# Substitutions in a nanobody against a transcription elongation factor

The target is a transcription elongation factor from Acetobacteraceae.

Target sequence: MSRAFVSEEAEENRASAVPERPVSAHPNLVTPNGLALIDSALASAQAALADTASDDTVRPRRLRDLRYWQARRATAMPIEARTSAPDEVVFGVLVTVKRGRTTSHFRIVGEDEADPAQGLLSYISPLAAALLGAEAGETVEIEGREPVQVLAIDV

Starting nanobody, numbered sequentially along the chain: QLQLQESGPGLVKPSETLSLTCTVSGGSINLPLVYTGWIRQPPGKGLEWIGHIYYGGITSYNPSLENRVTISVDTSKNQFSLKLSSVTAADTAVYYCARSYYIPGYSAIRTVRGQGTLVTVSS

A model of the two together, with the target as the first chain:
């Protein structure tokens, strides 16, 4: 018996036993851009499922992905873009911070929009949790990290 | 500086409605992730949570009080209020308003509480 028959059966079992993609239990706060990203991902998941007619091995993963984006869309809590800067760091604002000699800019966003390389910080991250509610001029601390000073809050 | 100030009658007759207002200065209550609410301390007893209201108008009340309590927000005045109906002597307490940020997985952060106001229920 070739190894291929045993491996093929084991691979089919692993493919058909696709792990569920965990859905965050946190409130699903979304910016206008975050909502658009979720809507786009949902539409893409629907289109991908429609294209699986000839490949049953990918269908379980595509159904899992569809269930994920359906859940994210169903729980989305849209937060309107602000027209003026608030007195404190809140969801959706652009925060300018100083850490040591480095100045950085972060926007506080939802989990699906987060992209630290683009300065998009998830509201549940340790840095965002330390910044939420801070005022301009305030220094916040994160365990084991250099202190962070809020320089400005913008829309 | 964020400050909370309770206001309202210090004396309420039995069976009437206790009504308190909390005025917030130096910060806003109409913000995502912010909740505002009320706690009380009856004489000689511990603190009792009454309820809170979250961004978007979502309320949560102490089950023992929920049939008698209403918490509401007036965003134009940066105020929130408590109404407790059908009061008895058991509702005599120091009442405090409070504001916190809520992030799941963290303790309530940046909690600010008012100085408290005594409300006595008596004939």
């Amino acid at each position: 018996m070739s190894r291929a028959f045993v491996s093929e059966e084991a691979e089919e079992n692993r493919a058909s036993a696709v792990p569920e993609r965990p859905v965050s239990a946190h409130p699903n706060l979304v910016t206008p851009n975050g909502l658009a990203l979720i809507d786009s991902a949902l539409a893409s998941a629907q289109a991908a499922l429609a294209d699986t007619a000839s490949d049953d091995t990918v269908r379980p993963r595509r159904l899992r992905d569809l269930r994920y984006w359906q859940a994210r869309r169903a729980t989305a809590m849209p937060i309107e873009a602000r027209t003026s800067a608030p007195d404190e760091v809140v969801f959706g604002v652009l925060v300018t911070v100083k850490r040591g000699r480095t100045t950085s800019h972060f926007r506080i966003v939802g989990e699906d929009e987060a992209d630290p390389a683009q300065g998009l910080l998830s509201y549940i991250s340790p840095l965002a949790a330390a910044l939420l509610g801070a005022e301009a001029g305030e220094t916040v601390e994160i365990e084991g990290r250099e202190p962070v000073q809020v320089l400005a809050i913008d829309v | 500086q964020l400050q909370l100030q309770e206001s309202g009658p210090g004396l309420v007759k039995p069976s009437e409605t206790l009504s308190l207002t909390c005025t917030v200065s130096g910060g806003s209550i109409n913000l995502p992730l912010v909740y505002t609410g009320w706690i009380r301390q009856p004489p000689g007893k511990g603190l009792e949570w009454i309820g809170h209201i979250y961004y978007g108008g979502i309320t949560s009340y102490n089950p023992s009080l929920e049939n008698r309590v209403t918490i509401s927000v007036d965003t134009s005045k940066n105020q929130f209020s408590l109404k407790l109906s059908s009061v008895t002597a058991a509702d005599t307490a120091v009442y405090y308003c409070a504001r916190s940020y809520y992030i799941p997985g963290y303790s309530a952060i940046r909690t600010v509480r008012g100085q408290g106001t005594l409300v006595t229920v008596s004939s």

All structures and outcomes here are computed, not measured in an assay.

## 1. Y54V and Y106F

How is binding affected by Y54V and Y106F in the binder?

Prediction: It isn't, really. In CDR3, Y106 hydrogen-bonds to the backbone of target I124. Phenylalanine lacks the hydroxyl for that bond, but still rests against target A129 and adds P126, suggesting that the ring matters more. Position 54, in CDR2, makes no lasting contact either way. The starting sequence remains the working design.

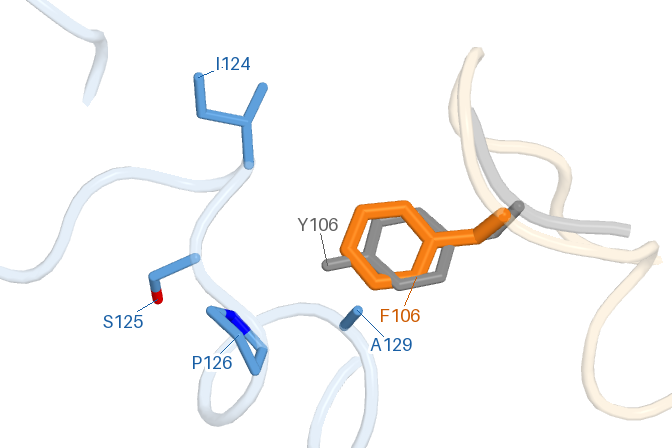
Y106F beside target I124, P126 and A129, with the old side chain gray, the new one orange and target residues blue. Here and below, any dashes link polar atoms that lie close in one sampled model; some don't hold up in repeat predictions, and the text doesn't count them.

## 2. L31N and R110M

Is the L31N, R110M variant a gain, a loss or neutral for binding?

Prediction: A large loss, and the binder cannot be placed reliably. In CDR1, L31 lies against target V90. In CDR3, R110 forms a salt bridge with target E138 and hydrogen-bonds to the backbone of A130 and L132. Methionine's side chain can do neither, making it the likelier cause.

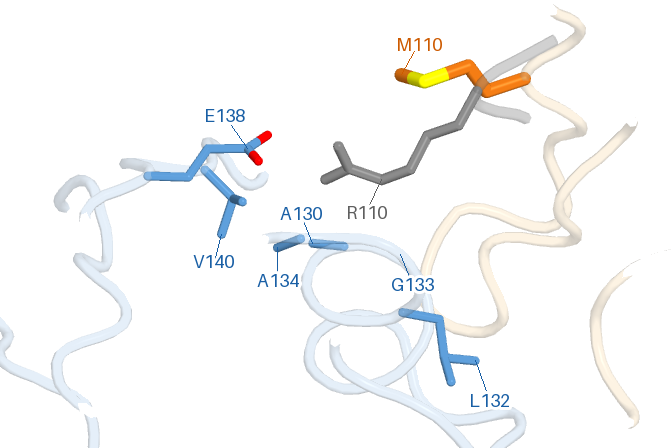
R110M laid onto the working design's pose, near target A130, L132 and E138.

## 3. P104M and R110W

Would P104M and R110W tighten or loosen the grip on the target?

Prediction: Loosen it greatly, leaving no dependable pose. In CDR3, P104 sits against target H26 and P27, and methionine removes its backbone constraint. Tryptophan at 110 offers bulk but no charge to pair with target E138. Either substitution could contribute.

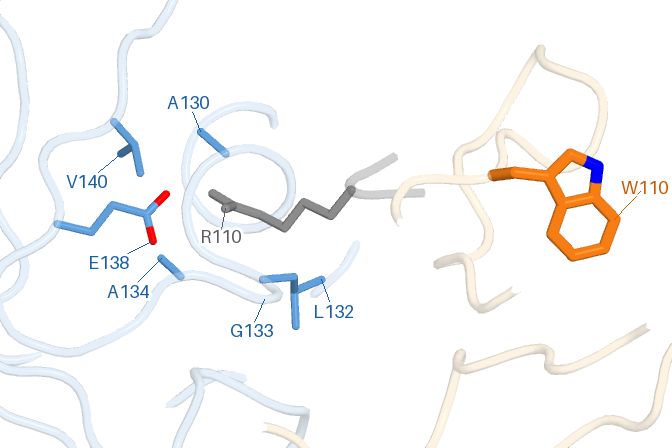
R110W overlaid on the working design's pose, near target A130, L132 and E138.

## 4. L33F and Y54N

Is this binder improved by L33F and Y54N?

Prediction: It appears not; binding worsens sharply and the binder's placement becomes uncertain. In CDR1, L33 nestles against target L29 and Y123, where a larger, rigid ring may fit poorly. Binder Y54 has no regular partner on the target, though asparagine there could act indirectly.

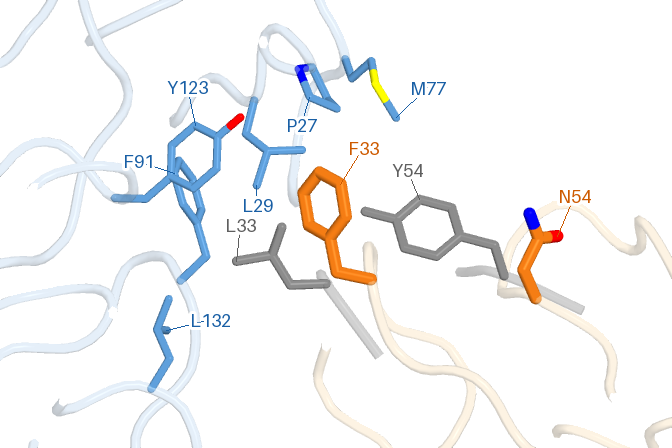
L33F and Y54N with target residues including L29, M77 and Y123.

## 5. Y54R and I109V

With Y54R and I109V, would the binder hold the target more firmly?

Prediction: No, about as firmly as before. In CDR3, I109 only grazes target A129 and L132, and neither new side chain makes a consistent contact. Binder P104 picks up target Y123, while binder Y106 loses its hydrogen bond, again suggesting that this bond is dispensable.

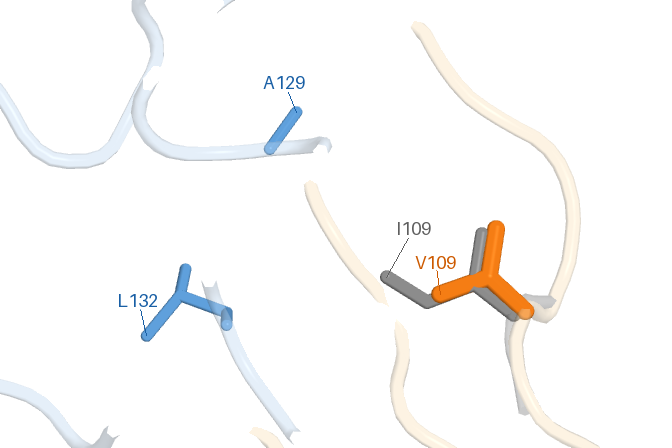
I109V beside target A129 and L132.

## 6. L33F and Y106V

How is binding affected by L33F and Y106V?

Prediction: Negatively, and the binder shifts on the target. Binder F33 keeps target L29 but loses Y123. Binder V106 meets target Y123 and I124, giving up A129 and the backbone hydrogen bond. Binder Y101 also parts from target E88. Altered side-chain size at either position may drive the shift.

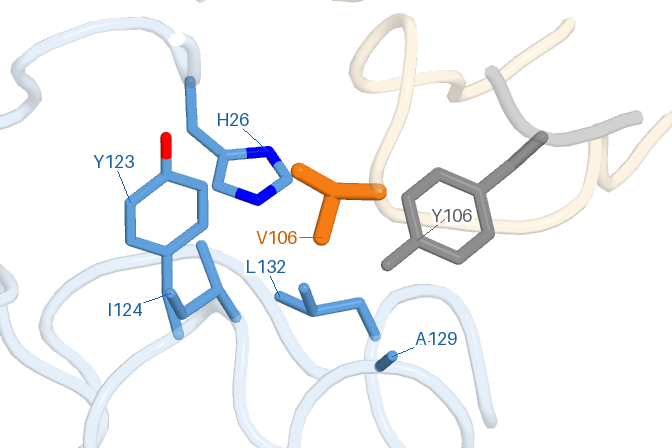
Y106V near target Y123, I124 and A129, with the old binder laid onto the new pose.

## 7. Y55F and R99K

Does the Y55F, R99K variant count as a gain, a loss or neutral?

Prediction: Neutral. In CDR2, F55 leans on target I79 as tyrosine does. In CDR3, K99 preserves arginine's salt bridge with target E88. A ring and a positive charge, respectively, seem sufficient.

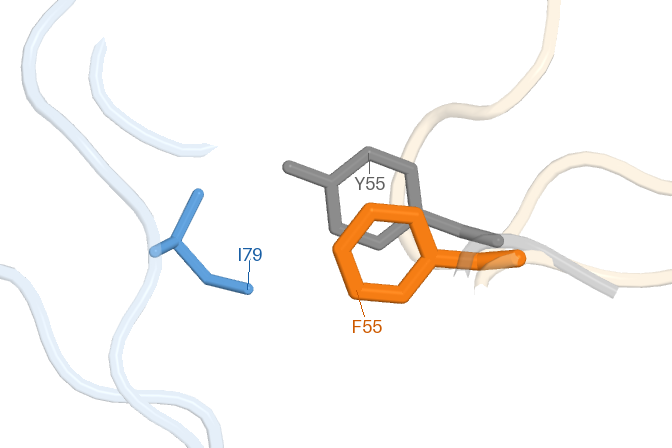
Y55F beside target I79.

## 8. N30W and Y101T

Would N30W and Y101T tighten or loosen the grip?

Prediction: Loosen it greatly, with no trustworthy pose. In CDR3, Y101 hydrogen-bonds to target E88 and covers L132 and G133. Threonine is probably too short to span that surface. In CDR1, N30 makes no sustained contact, but a bulky tryptophan there may also interfere.

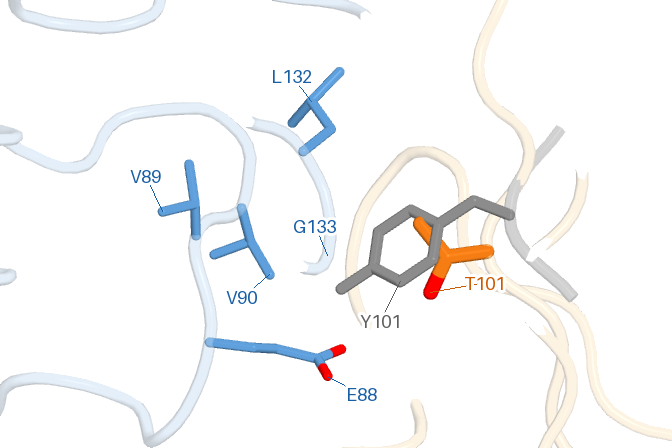
Y101T near target E88, L132 and G133.

## 9. L31N and I58N

Do L31N and I58N improve this binder?

Prediction: It appears not; little changes. The polar N31 only brushes target V90, loosening leucine's contact, and position 58 in CDR2 stays off the interface. Binder Y101 loses its hydrogen bond to target E88 without evident cost. Tolerance of L31N here points to R110M as the problem in variant 2.

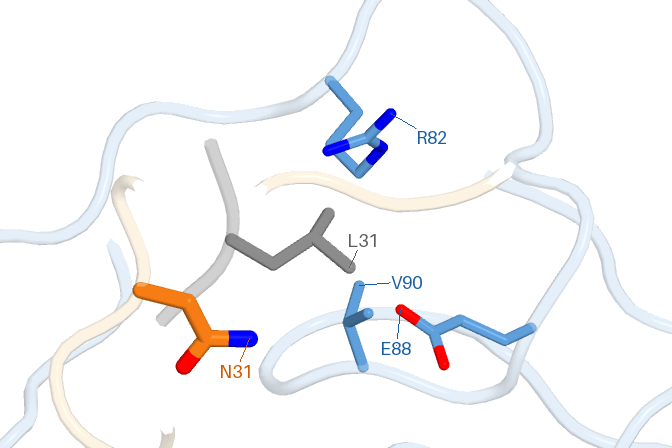
L31N near target R82, E88 and V90.

## 10. Y106I and R110V

Given Y106I and R110V, would the binder hold on more firmly?

Prediction: No, far less firmly, and no clear pose emerges. These branched hydrophobic side chains remove both the ring beside target A129 and the charge facing target E138. Their effects cannot be separated here.

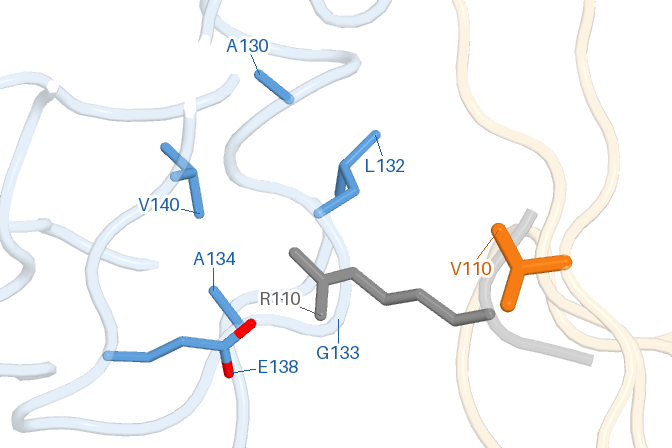
R110V laid onto the working design's pose, near target A130, L132 and E138.

## 11. P32V and Y55F

How do P32V and Y55F affect binding?

Prediction: Hardly at all. In CDR1, V32 keeps proline's contacts with target I79 and F91 and adds L29, while binder F55 eases away from target I79. This hydrophobic patch seems to accept either small nonpolar residue at 32.

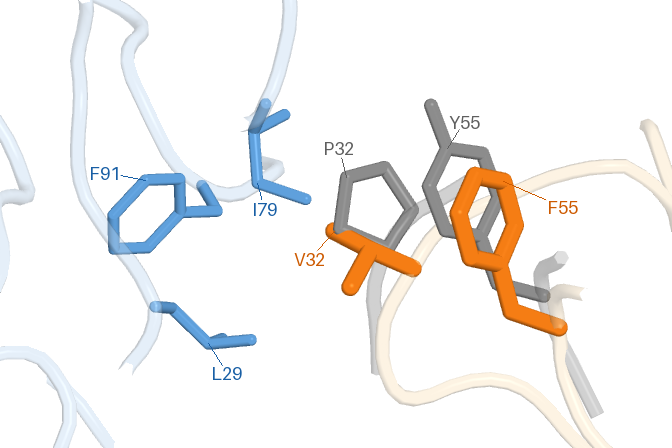
P32V and Y55F beside target L29, I79 and F91.

## 12. R99Y and R110S

Is the R99Y, R110S variant a gain, a loss or neutral?

Prediction: A large loss, with no reliable placement. The binder gives up the positive charges that pair with target E88 and E138. Leaving both glutamates without their partners plausibly explains the drop.

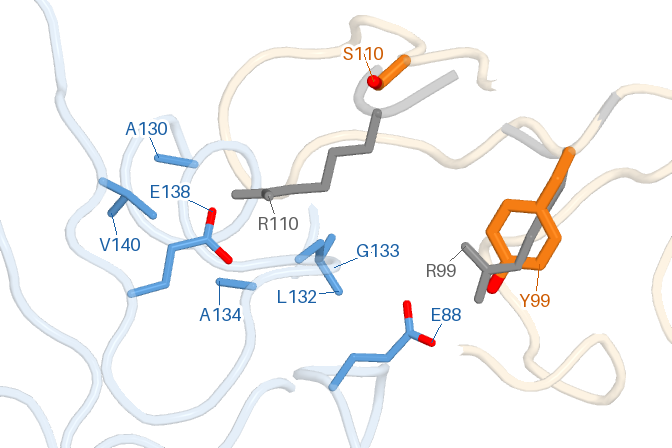
R99Y and R110S overlaid on the working design's pose, near target E88, L132 and E138.

## 13. P32V and I103Y

Would P32V and I103Y tighten or loosen the hold?

Prediction: Loosen it greatly, leaving the pose unresolved. Since variant 11 tolerates P32V, suspicion falls on I103Y. In CDR3, I103 fits against target A129 and L132, at and just beyond a short helix, where tyrosine may be too long.

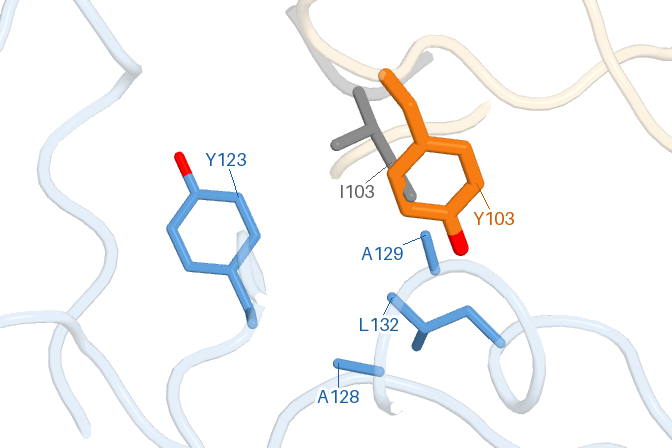
I103Y near target Y123, A129 and L132.

## 14. Y106V and R110S

Is the binder improved by Y106V and R110S?

Prediction: It appears not; binding worsens sharply and no convincing complex forms. Serine lacks the reach and charge with which R110 engages the target's backbone and E138, and valine removes the ring at 106. Both probably contribute.

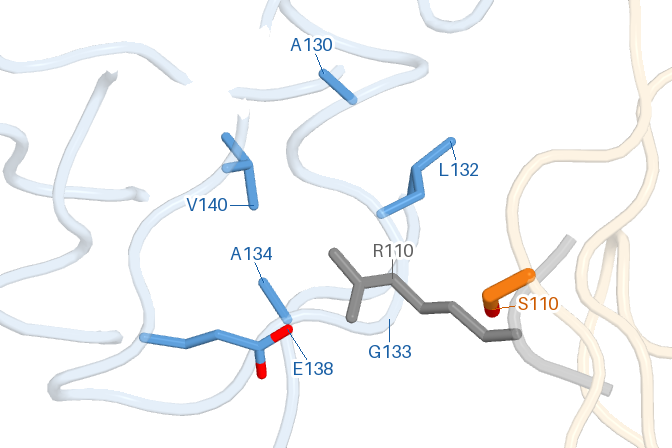
R110S near target A130, L132 and E138.

## 15. Y101W and A108P

With Y101W and A108P, would the binder hold the target more firmly?

Prediction: Yes, more firmly. Binder W101 lacks tyrosine's hydrogen bond but keeps contact with target E88, L132 and G133, and its broader ring reaches V90. Binder I103 gains target Y123, while binder P104 leaves target H26. In CDR3, P108, like alanine, has no lasting contact but may stiffen the loop. Either substitution could be responsible, and both enter the working design.

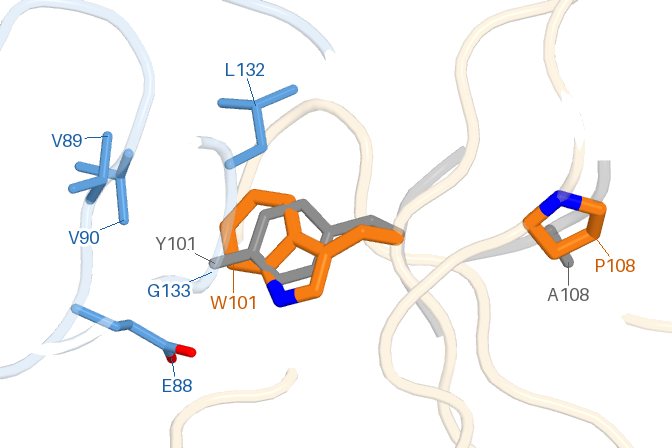
Y101W and A108P with target E88, V90, L132 and G133.

## 16. Y35A and S100T

How is binding affected by Y35A and S100T?

Prediction: Positively. Neither position 35 in CDR1 nor 100 in CDR3 steadily touches the target, before or after, so their own contacts do not explain the gain. The loops may settle differently: binder W101 now hydrogen-bonds to target E88 and binder I103 reaches target I124, while binder L31 and Y55 release target V90 and I79, respectively. Both substitutions join the working design.

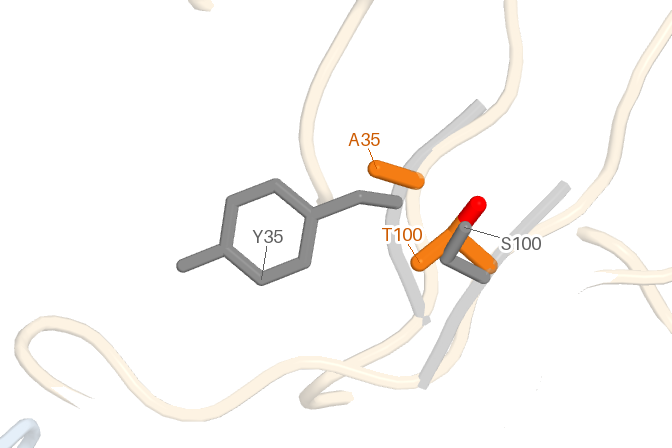
Y35A and S100T, with no target residue near enough to be drawn.

## 17. W101Y and Y106I

Is the W101Y, Y106I variant a gain, a loss or neutral?

Prediction: A large loss. Binder Y101 keeps the hydrogen bond to target E88 but no longer reaches V90. Binder I106 only skims target I124, losing the backbone hydrogen bond and A129. Reduced aromatic surface at these two positions probably outweighs the contacts regained by binder L31, P32 and Y55. The working design is unchanged.

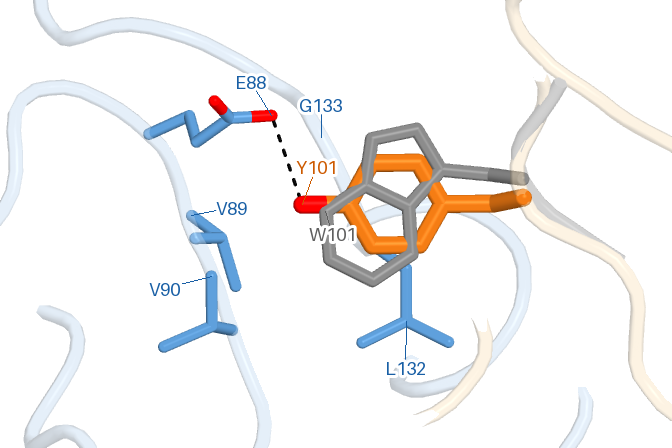
W101Y near target E88, V90, L132 and G133.

## What this target wants from a binder

The best design is variant 16, which carries Y35A, S100T, Y101W and A108P and is predicted to bind far better than the starting nanobody.

Final sequence: QLQLQESGPGLVKPSETLSLTCTVSGGSINLPLVATGWIRQPPGKGLEWIGHIYYGGITSYNPSLENRVTISVDTSKNQFSLKLSSVTAADTAVYYCARTWYIPGYSPIRTVRGQGTLVTVSS

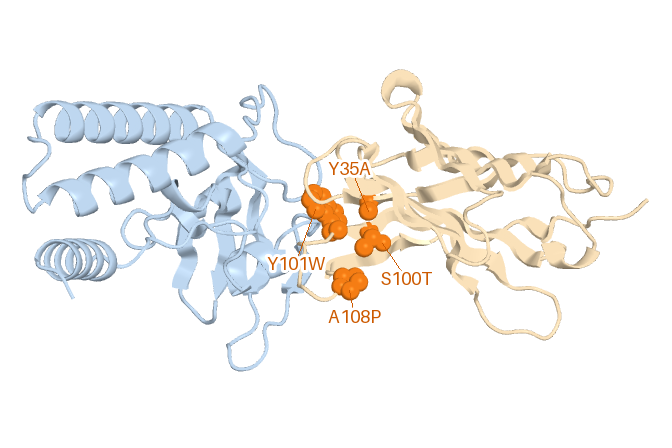
The final complex, with the target pale blue, the binder pale orange and the side chains changed by Y35A, S100T, Y101W and A108P as orange spheres.

The predictions favor an interface led by CDR3, with positive charges facing the target's E88 and E138. Binder position 99 accepts arginine or lysine. At 110 they favor arginine, which also hydrogen-bonds to the target's backbone; every variant replacing it fares far worse, though each carries a second substitution.

Between those charges, they favor a large aromatic at binder 101 over target V90, L132 and G133, isoleucine at 103 against target A129 and L132, and tyrosine or phenylalanine at 106 beside target A129. In CDR1, proline or valine at 32 and leucine at 33 suit the hydrophobic surface around target L29, I79 and Y123. The gains come in pairs, W101 with P108 and A35 with T100, so each pair is best kept together.

Binder positions 31, 55, 58 and 109 tolerate the substitutions tried, and 54 accepts valine or arginine. The predictions argue against removing the positive charges, trading the rings at 101 or 106 for small branched side chains, or putting bulky aromatics at 33 or 103.